User: What surface does this nanobody cover on its target, a LysR family substrate-binding domain-containing protein from Actinomycetes?

Target: MLLADARGVVTAMDRLSHSASTQARRLSGRLVVGTVGAEAAMPYTRAVLSLLHTRHPQVQIDVRSLHFADHFDALFRHDVDVVFLRPPVPDGIEVQHLATEDRLACLPASDPLAERERITLAQLADRPVIDVPPQVPRVWWDFWAVDPRPGDTPVRHGPVASDVEGLLHLVARGEGMCFLPAAARDLFPRPGVSYVEVTDLPPSTAGLAWLRSNRTEPLIKAVVRSATRIRVTNLSASLDSASATRS

Starting nanobody: QVQLVESGGGLVQAGGSLRLSCAASGRTSSLYSMGWFRQAQGKEREFVATILGYSDETYYTNSVKGRFTISRDDATNTVYLQMNSLKPEDTAIYYCAASSRPWAPVTGKPEDYNYWGQGTQVTVSS

The predicted pose of the binder on its target:
């Protein structure tokens, strides 16, 4: 009796698993994926897109690079279906969190602070921060510039850059500084640029973003499920490191 | 300007549960974090939990980890604090707090939060 019942359950689970796999393979269409900076090369981006392809082999995945001025607007214009980007995001955009990482100060190598292992936001108070085009949502760039600084001290703004390559060029020329995710140290080494740890800078996040109004579209649901799976795998591996700042 | 309105406080026996709500209105798109502080009689206001406005990252003080859960409903700009396994030491006025300051999302310092609710009393009887 119990053995026969157990065999019946195993058989039903096998049938369910096979049927779900077959239906997943029927999903087809074109998913246009936007990326900002080096997000296309990040391990979580590659893992999400690889899992999506494995689950849905008939989905065509097109990847496009976006500039700062365009990376949110491309979603609203429907030029891309999803974007790998770094929050915060404007209203109307939903995000599946993929990674948390520290931010580094990106300084001219000629800056005396560039020789330090680590610095504070207060030590950077007089340095101009490279700016972005006015189309970029201010809540996004205020987060990345850390504007204002602790004590509500305003940031001095430097010249404008349209993308990460422009940021790094201006920093190398000594025109100002910026903050970048820690991964940038490995992905964007540049003569004339130094990356320095900042002890009192909150971490940043990376995620997959889409329009809230598209949340029920089959291709959106498919890539979001893949992103959720990759985050769950990563969360299991790093659960103890998720402890927060305490007062 | 942002306004925060708390609800859900009250009296509960030890081991019980309460759910606090904090509805935000106004210029909420400028908020980097929302969370909860508490102040027991005769003590300073202390950090309880926060949730980032731009991710699903959450942070808790050690004494509430595993018992309290913070969550967010983006459609209503509402943050919830589910408080389970309540203890008499959890008795306090609970304040919703939010910050439009980019350095505050993970700090537990009250001075880094620039919007505050009026507070809701939570009393846990033994």
């Amino acid at each position: 009796m119990l053995l026969a019942d157990a065999r019946g359950v195993v058989t039903a689970m096998d049938r369910l698993s096979h049927s779900a796999s077959t239906q997943a393979r029927r999903l087809s269409g074109r998913l246009v994926v936007g990326t900002v900076g080096a997000e296309a090369a990040m391990p979580y981006t590659r893992a999400v897109l690889s899992l999506l392809h494995t689950r849905h082999p008939q989905v065509q995945i097109d990847v496009r690079s976006l500039h700062f001025a365009d990376h949110f607007d491309a979603l609203f214009r429907h030029d891309v279906d999803v974007v790998f980007l770094r929050p915060p995001v404007p209203d109307g955009i939903e995000v599946q969190h993929l990674a948390t990482e520290d931010r580094l100060a990106c300084l001219p190598a000629s800056d005396p602070l560039a020789e330090r292992e680590r610095i504070t936001l207060a030590q950077l108070a007089d340095r101009p921060v490279i700016d972005v085009p006015p189309q970029v949502p201010r809540v996004w760039w205020d987060f990345w510039a850390v504007d204002p600084r602790p004590g509500d001290t305003p940031v001095r703004h430097g010249p404008v850059a349209s993308d990460v390559e422009g940021l790094l060029h201006l920093v190398a020329r000594g025109e100002g500084m910026c903050f970048l995710p820690a991964a940038a140290r490995d992905l964007f080494p540049r003569p004339g640029v130094s990356y320095v740890e900042v002890t009192d800078l909150p971490p940043s996040t990376a995620g997959l973003a889409w329009l809230r109004s598209n949340r029920t579209e089959p291709l959106i649901k498919a890539v979001v499920r893949s992103a959720t799976r990759i985050r769950v795998t990563n969360l299991s591996a790093s659960l103890d490191s998720a402890s927060a700042t305490r007062s | 300007q942002v306004q925060l309105v708390e609800s859900g406080g009250g009296l509960v026996q030890a081991g019980g549960s309460l759910r606090l709500s904090c509805a935000a209105s106004g210029r909420t798109s400028s908020l980097y974090s929302m969370g909860w502080f508490r102040q027991a009689q005769g003590k300073e206001r202390e950090f309880v939990a926060t949730i980032l406005g731009y991710s699903d990252e959450t942070y808790y003080t050690n004494s509430v980890k595993g018992r309290f859960t913070i969550s967010r409903d983006d459609a209503t700009n509402t943050v919830y604090l589910q408080m389970n396994s309540l203890k008499p030491e959890d008795t306090a006025i609970y304040y919703c707090a939010a910050s439009s300051r980019p350095w505050a999302p993970v700090t537990g310092k009250p001075e880094d939060y620039n919007y505050w609710g009026q507070g809701t009393q939570v009393t846990v009887s033994s």

Expert: It covers proline-rich loops and neighboring stretches of helix and strand, where nonpolar side chains mix with charged ones. Every structure here is computed, and every binding outcome is inferred from those structures, not measured. Numbering runs sequentially along each chain, not by an antibody scheme.

User: What does the binder substitution R101→L do in CDR3?

Expert: Predicted affinity decreases sharply. R101 forms a salt bridge with the target's D152, which uncharged leucine cannot do, and the variant finds no reliable placement.

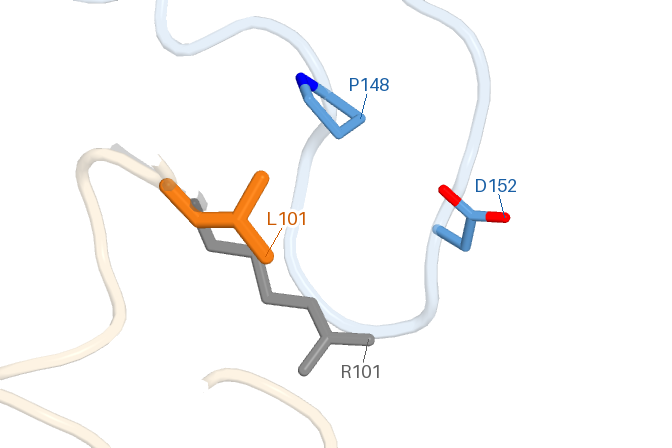
R101→L beside target P148 and D152, with the old side chain gray, the new one orange and target residues blue. These views use one predicted model apiece and draw its polar contacts as dashes; the description keeps to bonds found in a majority of the models.

User: And P102→A with V106→F, in the same loop?

Expert: Again, predicted affinity decreases steeply. P102 rests on the target's V146 and V106 on its P202. One side chain shrinks and the other grows, and either could explain why the pose becomes uncertain.

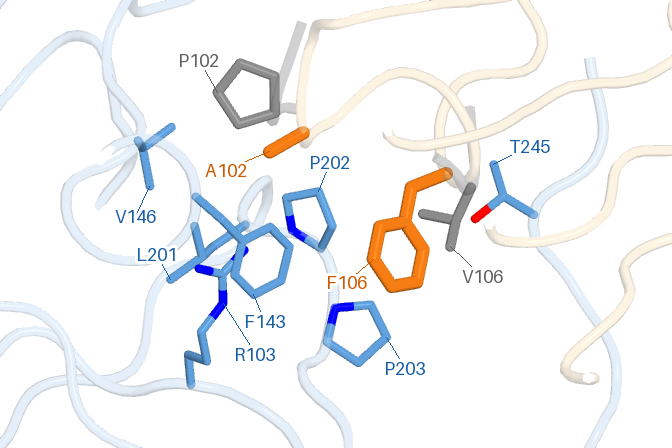
P102→A and V106→F, overlaid on the earlier pose, near target V146 and P202.

User: What about S29→P in CDR1, with Y54→G, D56→Q and T58→A in CDR2?

Expert: They bring a large decrease in predicted affinity. Gone are the ring that lies against the target's F143 and the charge that pairs with its R231. No dependable pose emerges, and the four effects cannot be separated.

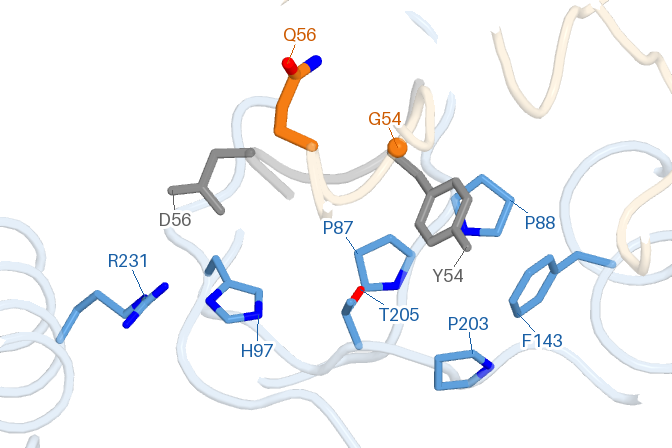
Y54→G and D56→Q near target F143 and R231.

User: What happens with Y54→N alone?

Expert: Predicted affinity decreases greatly, and the docking is unresolved. Small, polar asparagine probably cannot replace the broad face that tyrosine offers the target's F143.

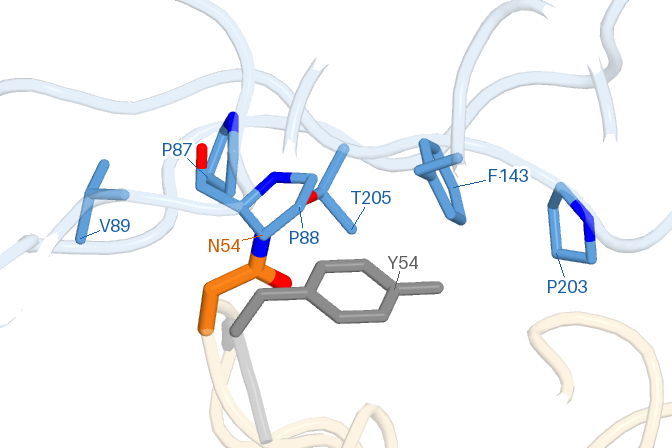
Y54→N, overlaid on the earlier pose, near target P88 and F143.

User: How do S29→G, S55→R, Y59→L and W103→Y fare together?

Expert: The decrease in predicted affinity is large. W103 spans the target's P148, R149, P150 and D152, S55 sits against its T205, and the other two only graze it. Without a trustworthy new pose, the cause stays open.

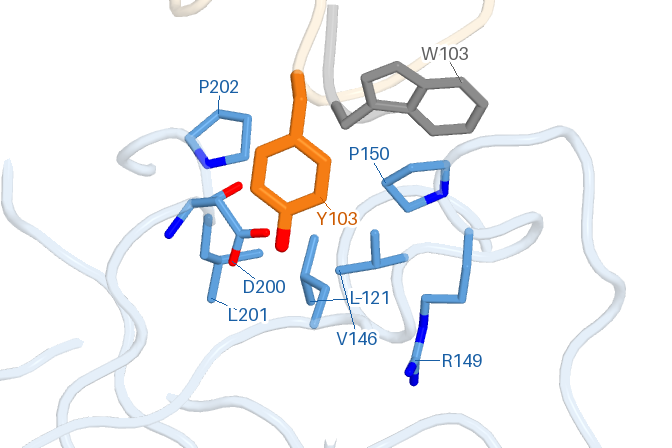
W103→Y, overlaid on the earlier pose, near target R149 and P150.

User: And S29→W by itself?

Expert: Predicted affinity decreases sharply, leaving no convincing pose. S29 only brushes the target's D91 and V139, so little contact is at stake. Tryptophan may be too bulky here.

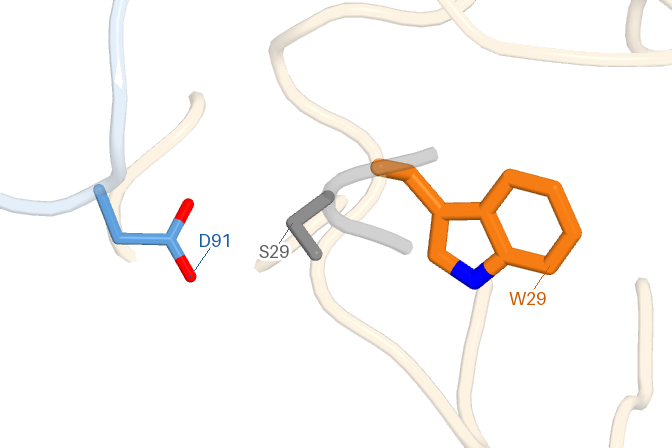
S29→W, overlaid on the earlier pose, near target D91.

User: What comes of G53→L and E57→V in CDR2?

Expert: Predicted affinity increases, making this the best design so far. E57 hardly reaches the target's T100, whereas V57 packs against its P203, a natural nonpolar partner. L53, like the glycine, makes no lasting contact, though it might shape the loop. Binder Y32 also gains target P88, while W103 gains V146 and trades packing on P148 for a hydrogen bond to its backbone. Neither substitution can take sole credit.

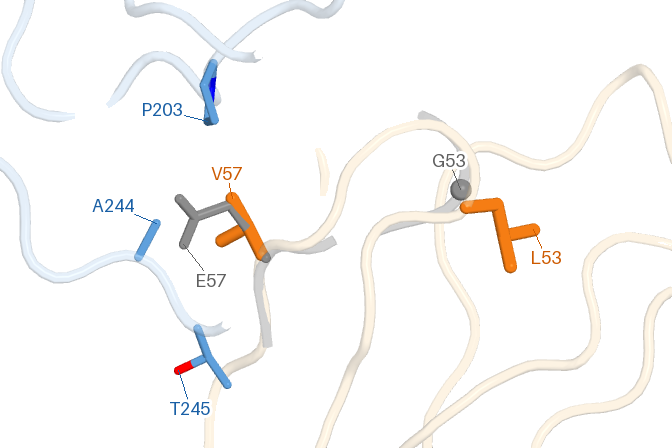
G53→L and E57→V near target P203, with the old binder overlaid on the new pose.

User: With those carried forward, what does D56→A do?

Expert: It greatly decreases predicted affinity, and the placement becomes doubtful. In the best design so far, D56 merely skims the target's H97 and T100, so its contacts do not explain this. Its earlier pairing with target R231 suggests that the charge matters.

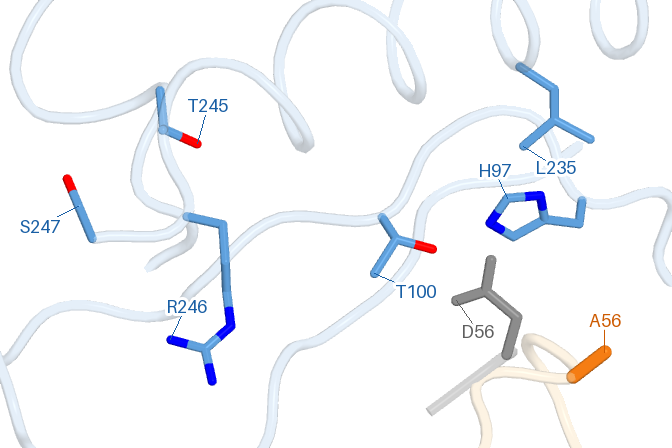
D56→A near target H97 and T100.

User: And P102→F in CDR3?

Expert: Predicted affinity decreases steeply here too. P102 nestles against the target's D142, V146 and D147, while the variant has no credible pose. Proline's compact ring probably both fits this spot and stiffens the loop.

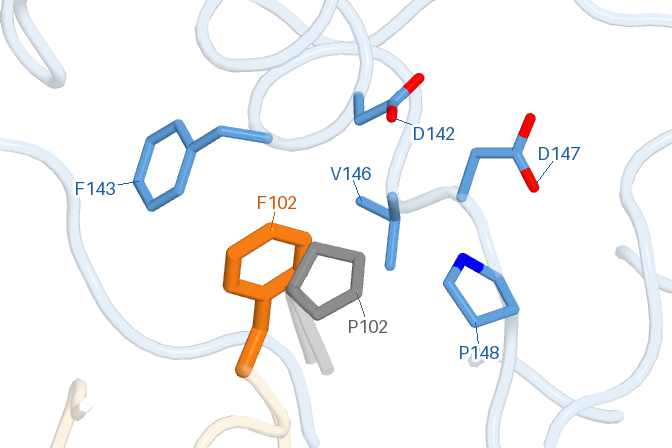
P102→F near target D142, V146 and D147.

User: What about S29→G, L53→W, V57→F and W103→Y?

Expert: Predicted affinity is essentially unchanged, and the substitutions are not kept. In a shifted pose, F57 adds the target's T100 to P203, while G29 and W53 touch little or nothing. Y103 still covers target P148 to P150 but lacks tryptophan's hydrogen bonds to that backbone. Gains and losses may cancel.

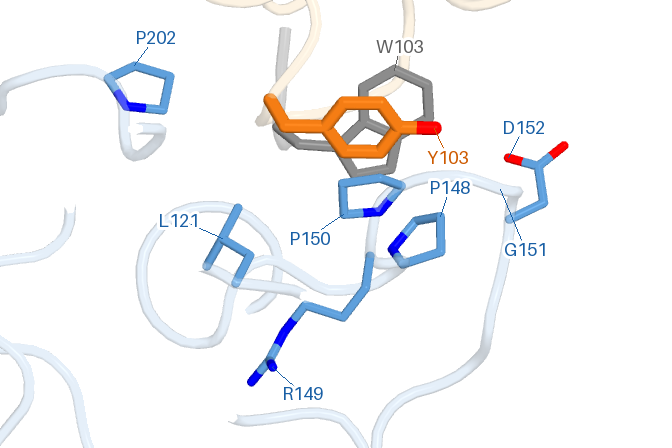
W103→Y near target P148, R149 and P150.

User: What does Y32→F do in CDR1?

Expert: It increases predicted affinity and becomes the best design so far. Y32 touches the target's P88, V139 and F143 and hydrogen-bonds to the V139 backbone. As the pose shifts, F32 gives up that bond and P88, keeps V139 and F143, and adds D142. A purely nonpolar ring seems to sit better against this helix.

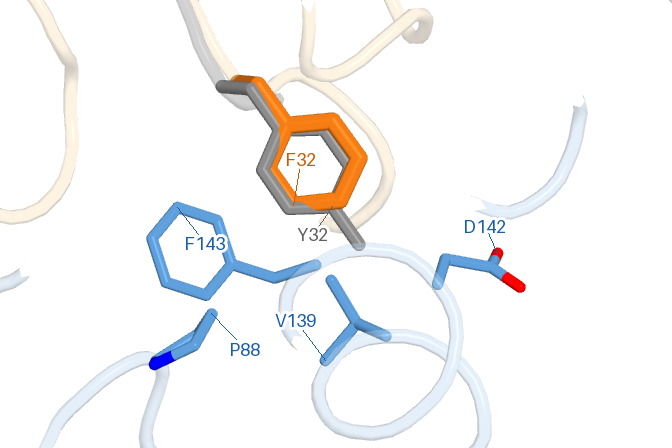
Y32→F near target V139, D142 and F143.

User: Building on that, what about F32→L?

Expert: Predicted affinity decreases. Of the target's V139, D142 and F143, leucine keeps only F143, and the binder shifts. Being nonpolar is apparently not enough without the ring's breadth.

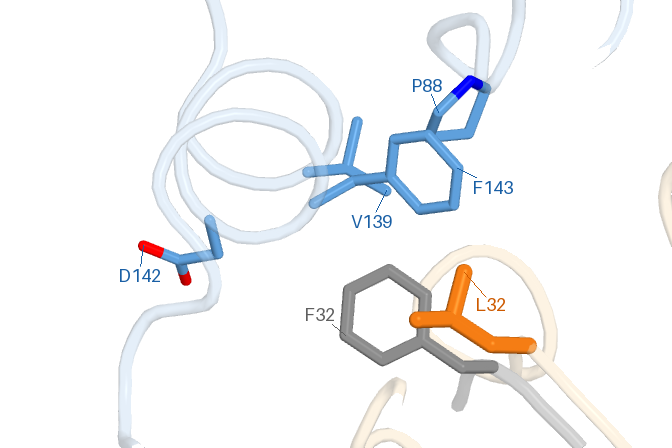
F32→L near target V139, D142 and F143.

User: And F32→H?

Expert: This time the decrease in predicted affinity is large. Histidine retains the target's D142 and F143 but loses V139. Its smaller, more polar ring probably suits the patch poorly, though the contacts alone do not explain so steep a drop.

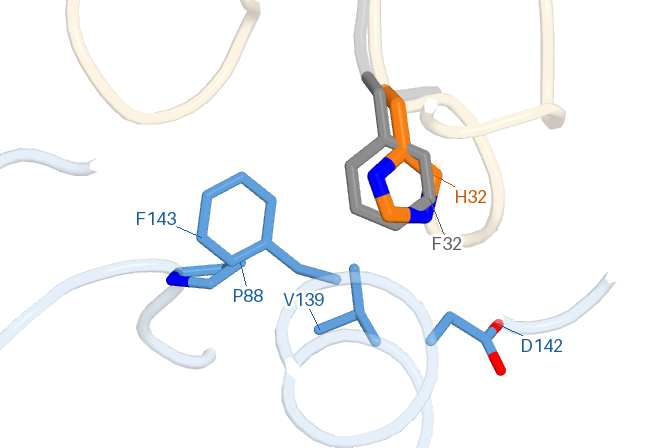
F32→H near target V139, D142 and F143.

User: How does the combination of F32→M, Y54→W, R101→N and P102→I fare?

Expert: Predicted affinity decreases. With the pose altered, M32 loses the target's D142 and F143, N101 cannot form the salt bridge to its D152, and I102 leaves its V146. W54 adds target P88 and hydrogen-bonds through its backbone to T205, but the losses seem to outweigh that.

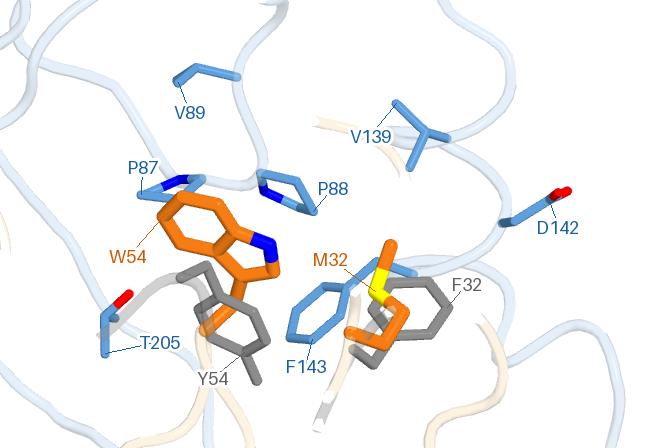
F32→M and Y54→W near target P88, V139, F143 and T205.

User: What about S29→H, Y54→W and S55→T, plus P110→A in CDR3?

Expert: Together they increase predicted affinity, giving a new best design so far. The pose shifts, and where Y54 lies on the target's P87 and F143, the broader W54 covers P87, P88 and V89, with a backbone hydrogen bond to T205. T55, one methyl larger, adds target S204 to T205. Binder L52 gains target P203, and D56 bonds with target T100 and R231. H29 makes only glancing contact and A110 no steady one, but no substitution's share is isolated.

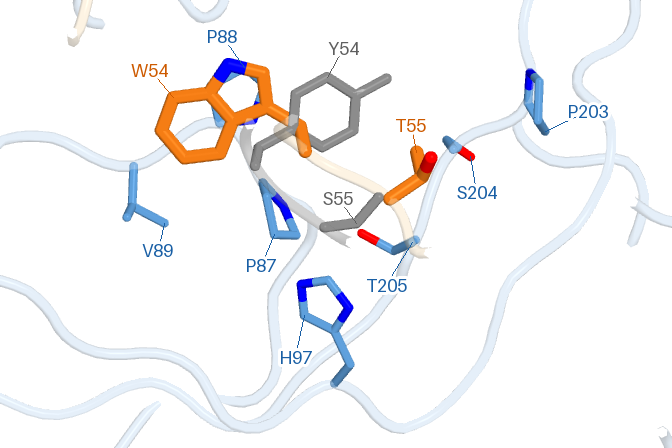
Y54→W and S55→T near target P87, P88, V89, S204 and T205.

User: From there, what do H29→S, W54→Y, R101→Y and W103→Y do?

Expert: Predicted affinity decreases. Y101 touches the target's D152 without a salt bridge, Y103 loses the hydrogen bonds to its P148 and R149, and Y54 loses the one to its T205. Binder D56's bonds go too. These polar losses plausibly add up.

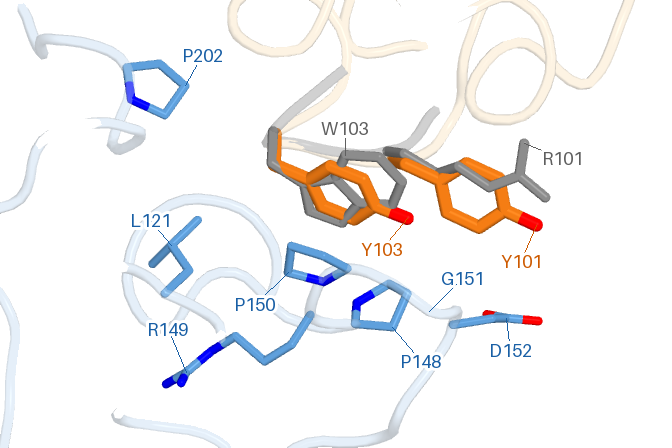
R101→Y and W103→Y near target P148, R149, P150 and D152.

User: And L52→V and D56→N in CDR2, with R101→K and V106→T?

Expert: Predicted affinity decreases sharply. K101 preserves the salt bridge to the target's D152, and T106 stays on its D200 and P202, adding a hydrogen bond. However, shorter V52 loses target P203, and neutral N56 loses T100 and R231, which makes CDR2 the likelier cause.

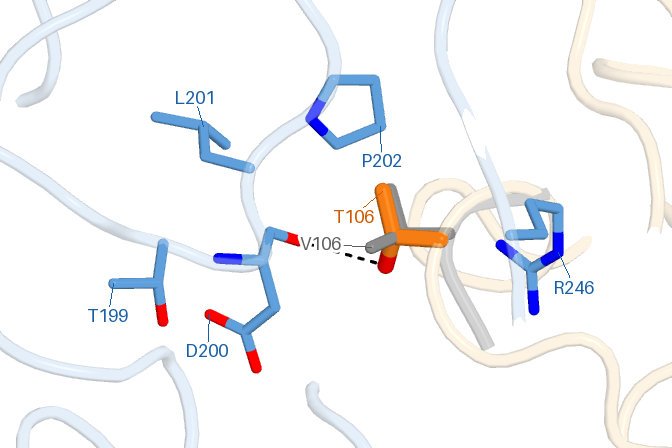
V106→T near target D200 and P202.

User: Which design is best overall?

Expert: The one carrying S29→H, Y32→F, G53→L, Y54→W, S55→T, E57→V and P110→A. Its predicted affinity is far above the start's, and its interface is modelled with confidence.

Final nanobody: QVQLVESGGGLVQAGGSLRLSCAASGRTHSLFSMGWFRQAQGKEREFVATILLWTDVTYYTNSVKGRFTISRDDATNTVYLQMNSLKPEDTAIYYCAASSRPWAPVTGKAEDYNYWGQGTQVTVSS

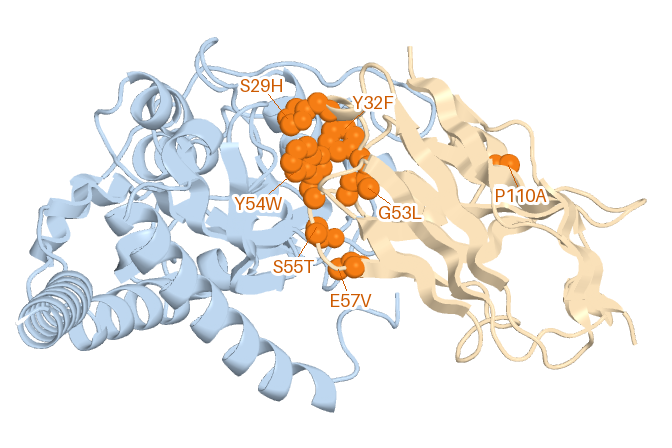
The final complex, with the target pale blue, the binder pale orange and side chains that differ from the start as orange spheres.

User: What does this target want from a binder?

Expert: The predictions favor aromatic rings in three places: phenylalanine at binder position 32 against the target's V139 and F143, tryptophan at 54 over its P87 to V89, and tryptophan at 103 along its P148 to P150. Tyrosine at 103 is tolerated in one combination.

They also favor opposite charges, with binder D56 facing target R231 and binder R101 facing target D152. Modest side chains complete the fit: binder L52 and V57 on target P203, T55 on T205, P102 on V146 and V106 on P202. The support for W54, T55 and V57 comes only from combined substitutions.

On the binder, the predictions argue against neutralizing 56 or 101, putting small residues at 54, using leucine or histidine at 32, replacing P102, and placing tryptophan at 29.